Researcher: How does an antibody grip a surface where acidic and basic side chains crowd around a few hydrophobic ones? That is the problem posed by this largely helical site on a bacterial XRE family transcriptional regulator.

The target sequence is: MHDYDIRSKIGLRIKELRAERGVSQEEFANLIGMSRSYFGEVETGKRNVAAVNLEKIAKGLGVSLAEFFDSEFFGE

The starting antibody Fv is: VH: QVQLQESGPGLVEPSGTLSLTCAVSGGSIGSIQLYTWVRQTPGTGLEWIGEIFRAPVTYYNPSLKSRVTISVDKSKNQFSLKLSSVIAADTAAYYCARTELTGYSLAYWGQGTLVTVSS VL: DIQMTQSPSSLSASVGDRVSITCRASQNISDFLNWYQQKPGKAPKLLINARGENSSGVPSRVSGSGSGTDFTLTISSLQSEDFATYYCQQTFFEPQTFGQGTKVEIK

A model of the two together, with the target as the first chain:
């Protein structure tokens, strides 16, 4: 289906941080005012998330963008 | 090649705790892998219980979240399932599996173990 | 939760027949659908991943198609080893959910 590319890495990071907060996909999407379908596409890596929406997600997760990308998912 | 094997008691009393362990061989339980528990009840099919991405990051089926704990013992290369306050409906075959990071397919499965909640 | 509805629940077929099993999702799940085969007393076995790729050792007579809400597993020429129960699984929304299964029997 899907390459393990930057979109997938972003999705996995979101899934990881969301799980640390103990919130479901639906609860989190509602919290940040994002449709469940759009958030699902982002979290699964299907959607190339826009920077503004990524910032909204990071804020909802309680992390800065720097903290969001501080993960082995984005290392070489 | 990665192999998974479930172990634990096959009979649990109502209100007790179901406790299973999955031994992983041919690969290391690392920080970037998804290990999953699935169950299959007689006549109903398959149900995803939850998974552990890396210790302690876990994801649980909301229907079971209040009763389920999935954990990892890295020194033994094992992950575990505990389901508390069991009832007859928890009688099922329990499988451990490893989930691929893209697409989330369950590419590797244990043989499964039947757990019966008596009475 | 996303309800996955398989059709038919069972079917009878002969060696050499072409069979199709459908899986319908209650909401759009993009292309995040996996197919599994299960024989009695054994664990499920991955047949086709969400990329539409056959898993190792799965013959080309088994194929998957569809996206969105409607998905189909096709076995173009049934063989004796294909008599089993088949499950679809969506992985787009949490919790991941499976269809109720389709039993393919010899007749």
């Amino acid at each position: 289906m899907h390459d393990y590319d930057i979109r997938s890495k972003i999705g996995l990071r979101i899934k990881e941080l969301r799980a640390e907060r103990g919130v479901s996909q639906e609860e989190f999407a509602n919290l940040i005012g994002m449709s469940r379908s759009y958030f699902g596409e982002v979290e699964t890596g299907k959607r190339n998330v826009a920077a503004v929406n990524l910032e909204k997600i990071a804020k909802g997760l309680g992390v800065s963008l720097a903290e969001f990308f501080d993960s082995e998912f984005f290392g070489e | 090649q990665v192999q998974l094997q479930e172990s634990g008691p096959g009979l649990v009393e109502p209100s007790g705790t179901l406790s299973l362990t999955c031994a992983v061989s041919g690969g290391s339980i690392g920080s970037i892998q998804l290990y999953t528990w699935v169950r299959q009840t007689p006549g109903t099919g398959l149900e995803w219980i939850g998974e552990i991405f890396r210790a302690p990051v876990t994801y649980y089926n909301p229907s079971l979240k209040s009763r389920v704990t999935i954990s990892v013992d890295k020194s033994k290369n094992q992950f575990s399932l505990k389901l508390s306050s069991v009832i007859a409906a928890d009688t099922a075959a329990y499988y451990c599996a490893r989930t691929e990071l893209t697409g989330y397919s369950l590419a590797y499965w244990g043989q499964g173990t039947l757990v019966t909640v008596s009475s | 939760d996303i309800q996955m509805t398989q059709s038919p629940s069972s079917l009878s077929a002969s060696v050499g027949d072409r069979v199709s099993i459908t899986c319908r999702a209650s909401q759009n799940i993009s292309d995040f659908l996996n197919w599994y085969q299960q024989k009695p007393g054994k664990a499920p076995k991955l047949l086709i991943n969400a990329r539409g790729e056959n898993s190792s050792g799965v013959p080309s007579r088994v194929s998957g198609s569809g996206s969105g809400t409607d998905f189909t597993l096709t076995i173009s020429s049934l063989q004796s080893e294909d008599f089993a129960t088949y499950y679809c699984q969506q992985t787009f929304f949490e919790p991941q959910t499976f269809g109720q299964g389709t039993k393919v029997e010899i007749k």

Modeller: Every structure and binding effect here comes from computation rather than measurement. HC and LC mark the antibody's heavy and light chains, and unprefixed residues are the target's. Numbering runs sequentially along each chain, and each trial builds on the parent, the best design so far.

Researcher: What does HC L101F, in CDR-H3, do?

Modeller: Predicted binding is reduced, so leucine stays. It rests against L12, and the larger ring may not fit there, though the mutant has no reliable pose to confirm that.

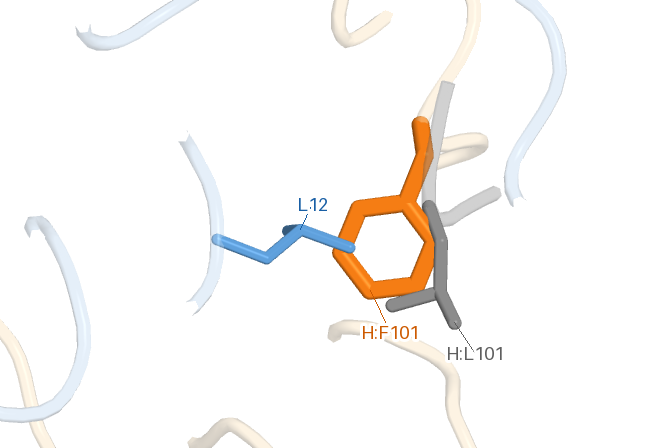
HC L101F beside L12, with the old side chain gray, the new one orange and target residues blue. Here and below, any dashes link polar atoms that lie close in one sampled model; some don't hold up in repeat predictions, and the text doesn't count them.

Researcher: And HC Y104R in CDR-H3 with LC F32W in CDR-L1?

Modeller: The pair underperforms in silico and is dropped. In the parent, the tyrosine grazes L12, K15 and E43, while the phenylalanine lies against T44 and K46. The mutant cannot be placed confidently, leaving the cause open.

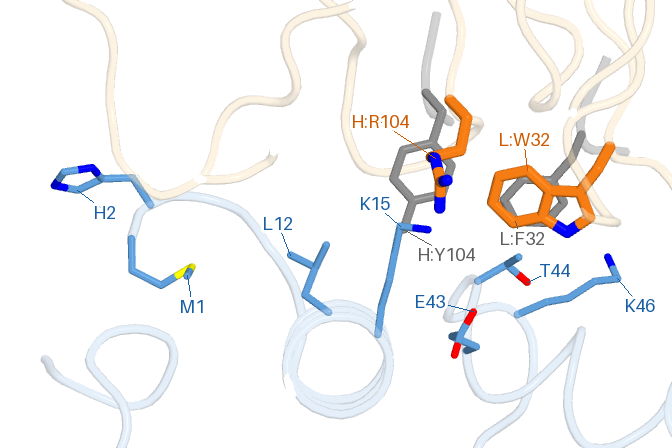
HC Y104R and LC F32W with L12, K15, E43, T44 and K46.

Researcher: How does HC T102E, in CDR-H3, fare?

Modeller: Predicted binding is improved, making this the parent. Glutamate keeps threonine's contact with Y4 and adds a hydrogen bond to S8, probably thanks to its longer reach.

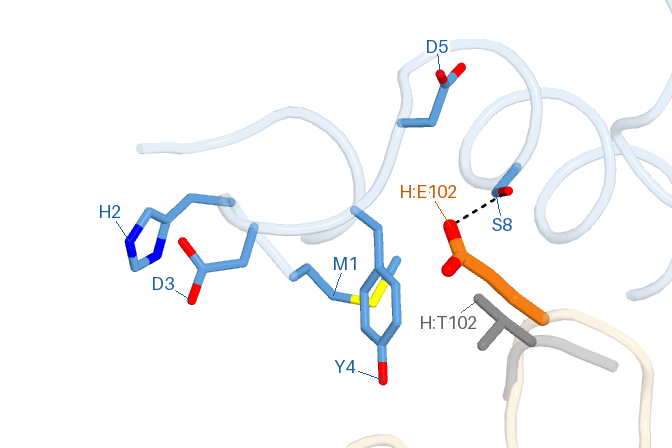
HC T102E with H2, Y4, D5 and S8.

Researcher: What about HC R54N in CDR-H2 with LC F32N?

Modeller: The modelled interaction gets stronger, and both carry forward. The arginine forms salt bridges with E16 and E72 but sits near positively charged R13. Asparagine hydrogen-bonds to E16 and still touches F73, presumably without that repulsion. LC N32 offers T44 and K46 hydrogen bonds that phenylalanine cannot. Either mutation could be responsible.

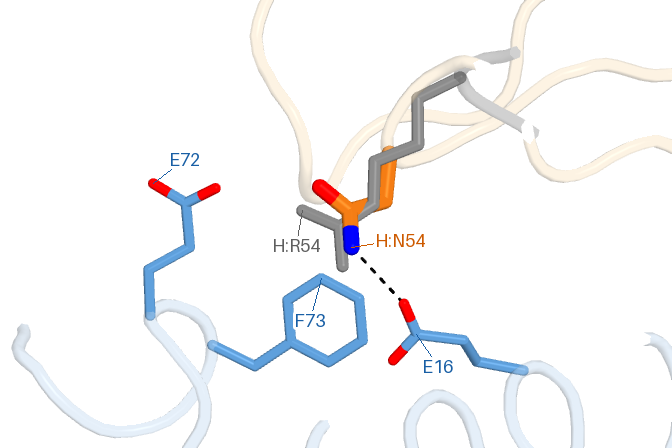
HC R54N with E16, E72 and F73.

Researcher: Suppose HC S31I and HC I32Y, in CDR-H1, join LC R51D in CDR-L2?

Modeller: Together they are predicted to boost binding, and all enter the parent. HC I31 extends serine's contact with E72 to F73. HC Y32 gives up L12 but keeps Y4, K9 and F73, adding a hydrogen bond to the F73 backbone. LC D51 exchanges a salt bridge with D5 for one with K46 and removes a positive charge near R7. This trial cannot apportion the credit.

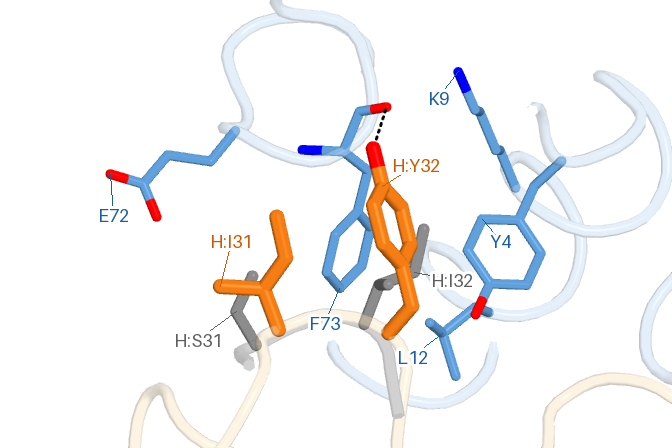
HC I32Y and HC S31I with Y4, K9, L12, E72 and F73.

Researcher: What comes of LC F93Q, in CDR-L3?

Modeller: Predicted binding is essentially unchanged, and the parent stands. A hydrogen bond to R36 replaces the ring's packing against it, apparently an even trade.

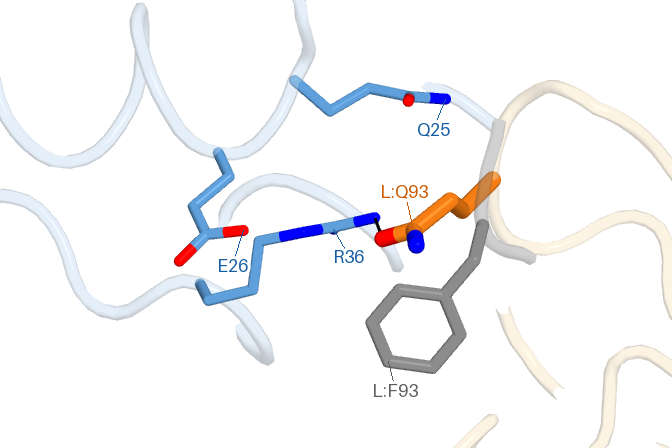
LC F93Q with Q25, E26 and R36.

Researcher: And HC E102S and HC Y104L, with LC A50Y in CDR-L2?

Modeller: The modelled interaction gets much weaker, so none is kept. Serine loses the hydrogen bond that HC E102 now makes to H2. Leucine only brushes T44, whereas HC Y104 lies against K15 and T44 and bonds to the E43 backbone. LC Y50 leans on K46 in place of a backbone hydrogen bond. Those lost polar contacts may add up.

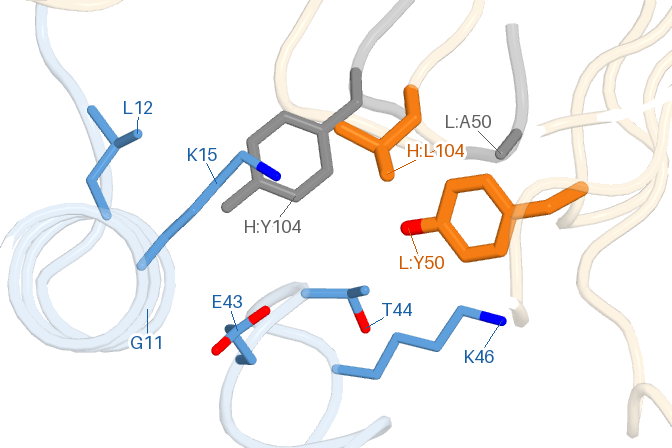
HC Y104L and LC A50Y with K15, E43, T44 and K46.

Researcher: What happens with LC S30N in CDR-L1 and LC F92L in CDR-L3?

Modeller: This design outperforms the parent in silico and replaces it. Asparagine hydrogen-bonds to E41, which serine hardly reaches. Leucine covers S37, G40 and E41 as phenylalanine does, while its backbone hydrogen bond shifts from R36 to Q25. A ring seems unnecessary there, though neither mutation is tested alone.

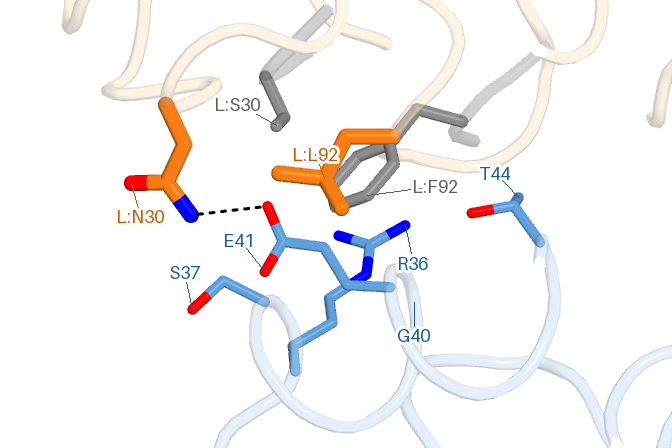
LC F92L and LC S30N with R36, S37, G40 and E41.

Researcher: How about HC Y32K with HC Y59M, in CDR-H2?

Modeller: They are predicted to weaken binding greatly and are discarded. Lysine holds on to F73 but loses the packing against Y4 and K9, bringing its own positive charge near K9. Methionine still touches K15 and A19, but loses R18 and has no hydroxyl to bond to their backbone. Both changes could contribute.

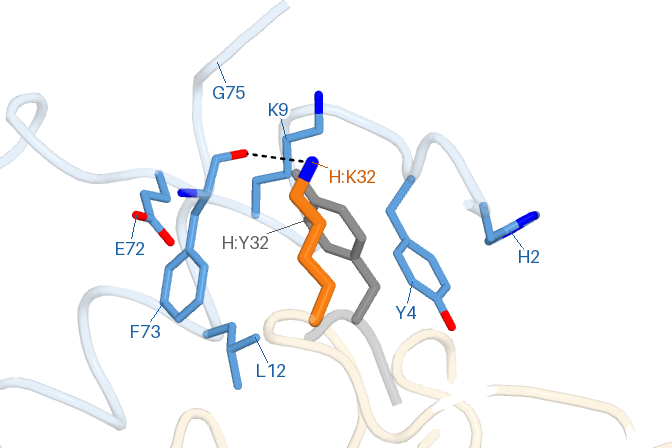
HC Y32K with Y4, K9, L12 and F73.

Researcher: And HC Y32L with LC E94S, in CDR-L3?

Modeller: Predicted binding is sharply reduced, so the parent stays. Leucine touches the same residues as tyrosine but lacks the hydrogen bond to F73. Serine forfeits glutamate's salt bridge with R18, the backbone bond to R36 and part of the hold on Q25. Either loss may matter.

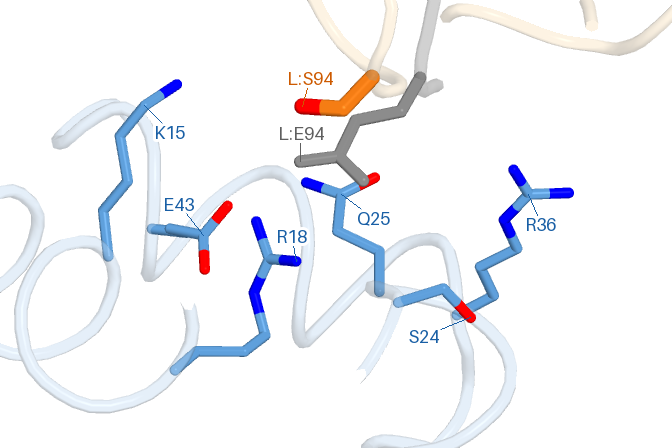
LC E94S with K15, R18, Q25 and R36.

Researcher: What do HC Y32E, LC L92W and LC F93L do together?

Modeller: They underperform badly in silico and are set aside. No dependable pose emerges, so contacts cannot explain it. The mutations alter both the residue facing Y4, K9 and F73 and those covering R36, S37, G40 and E41.

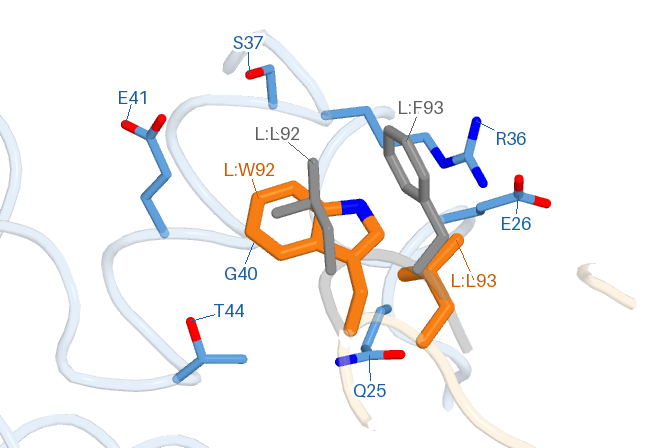
LC L92W and LC F93L with R36, S37, G40 and E41.

Researcher: What about LC E94Q alone?

Modeller: It is predicted to diminish binding, so glutamate remains. Glutamine is similar in size and hydrogen-bonds to K15 and R18, but cannot form the R18 salt bridge. The charge therefore seems worth having, even with acidic E43 nearby.

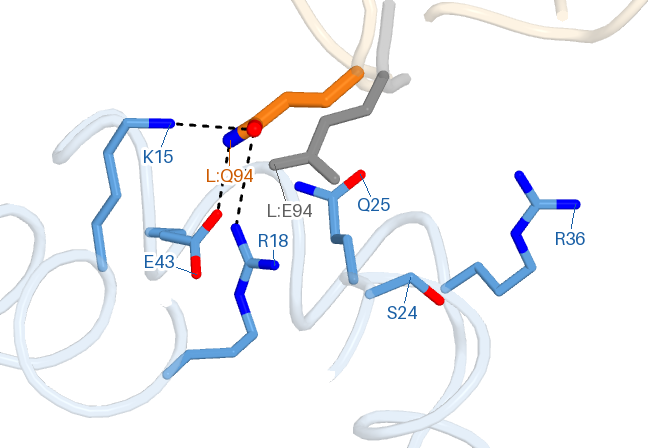
LC E94Q with K15, R18, Q25 and E43.

Researcher: And HC N54H?

Modeller: Predicted binding is about the same, and asparagine is retained. Histidine preserves the hydrogen bonds that the parent makes to E16 and E72, along with the F73 contact. Its extra packing against E72 brings no evident benefit.

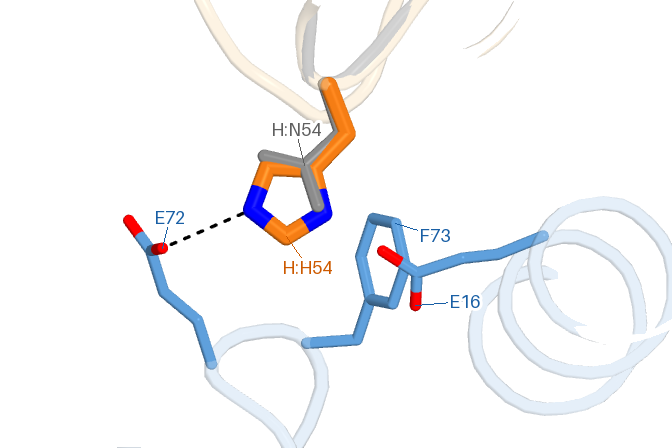
HC N54H with E16, E72 and F73.

Researcher: What does HC Y32I, restoring the starting residue, do?

Modeller: The modelled interaction gets far weaker, so tyrosine stays. Isoleucine touches Y4, L12 and F73, but loses K9 and the bond to the F73 backbone. This single mutation isolates tyrosine's value in this parent, which plausibly comes from combining a broad ring with a hydrogen-bond donor.

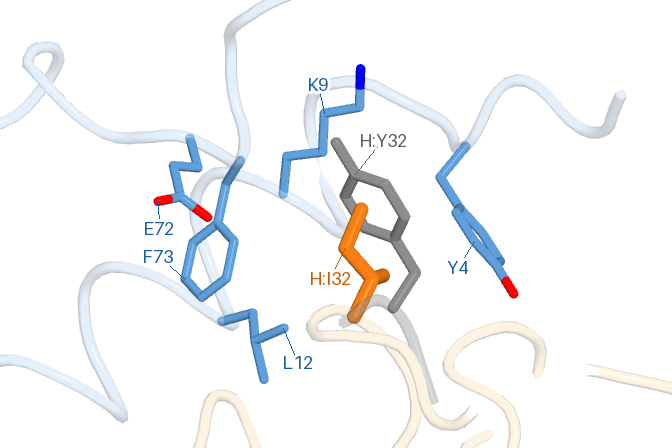
HC Y32I with Y4, K9, L12 and F73.

Researcher: How do HC Y32N, LC E94D and, in CDR-H2, HC V57I fare?

Modeller: Predicted binding is greatly reduced, and none carries forward. Asparagine loses K9 and the F73 hydrogen bond. Aspartate forms salt bridges with K15 and R18 but gives up the hydrogen bonds to Q25 and R36. Isoleucine adds E20 to valine's contact with E16. Losing the tyrosine is a likely cause, though the effects are entangled.

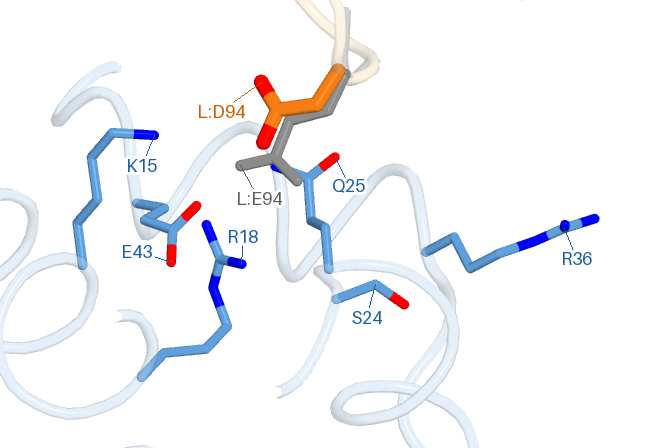
LC E94D with K15, R18, Q25 and R36.

Researcher: Which design comes out best overall?

Modeller: The one carrying HC S31I, HC I32Y, HC R54N and HC T102E, with LC S30N, LC F32N, LC R51D and LC F92L. Its predicted binding is greatly improved over the start, and its interface is modelled with confidence.

Its sequence is: VH: QVQLQESGPGLVEPSGTLSLTCAVSGGSIGIYQLYTWVRQTPGTGLEWIGEIFNAPVTYYNPSLKSRVTISVDKSKNQFSLKLSSVIAADTAAYYCARTELEGYSLAYWGQGTLVTVSS VL: DIQMTQSPSSLSASVGDRVSITCRASQNINDNLNWYQQKPGKAPKLLINADGENSSGVPSRVSGSGSGTDFTLTISSLQSEDFATYYCQQTLFEPQTFGQGTKVEIK

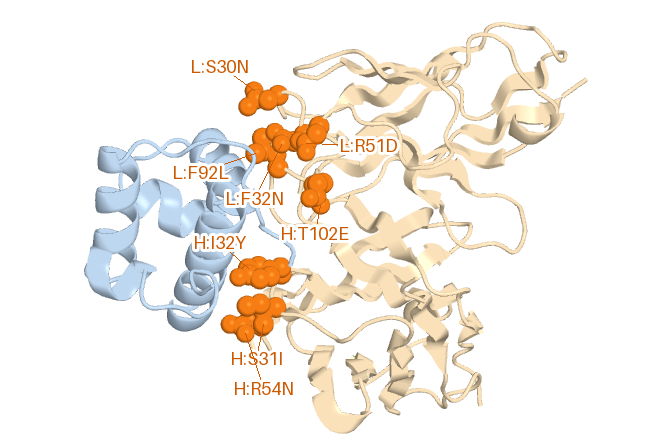
The final complex, with the target pale blue, the binder pale orange and side chains that differ from the start as orange spheres.

Researcher: So what does this target want from a binder?

Modeller: The predictions most clearly favor tyrosine at HC 32, spanning Y4, K9 and F73, glutamate at LC 94, paired with R18, and leucine over phenylalanine at HC 101, beside L12. Glutamate at HC 102 also helps when introduced, though it has no steady contact in the final model.

Combined mutations give softer support to neutral hydrogen-bonding residues facing the target's acids: HC 54 by E16 and E72, and LC 30 and LC 32 by E41. They likewise suggest aliphatic side chains at HC 31 and LC 92, aspartate at LC 51, and keeping the tyrosines at HC 59 and HC 104 around K15. HC 54 tolerates histidine, and LC 93 glutamine. Above all, the predictions argue against replacing HC Y32, neutralizing LC E94 or putting a bulky ring at HC 101.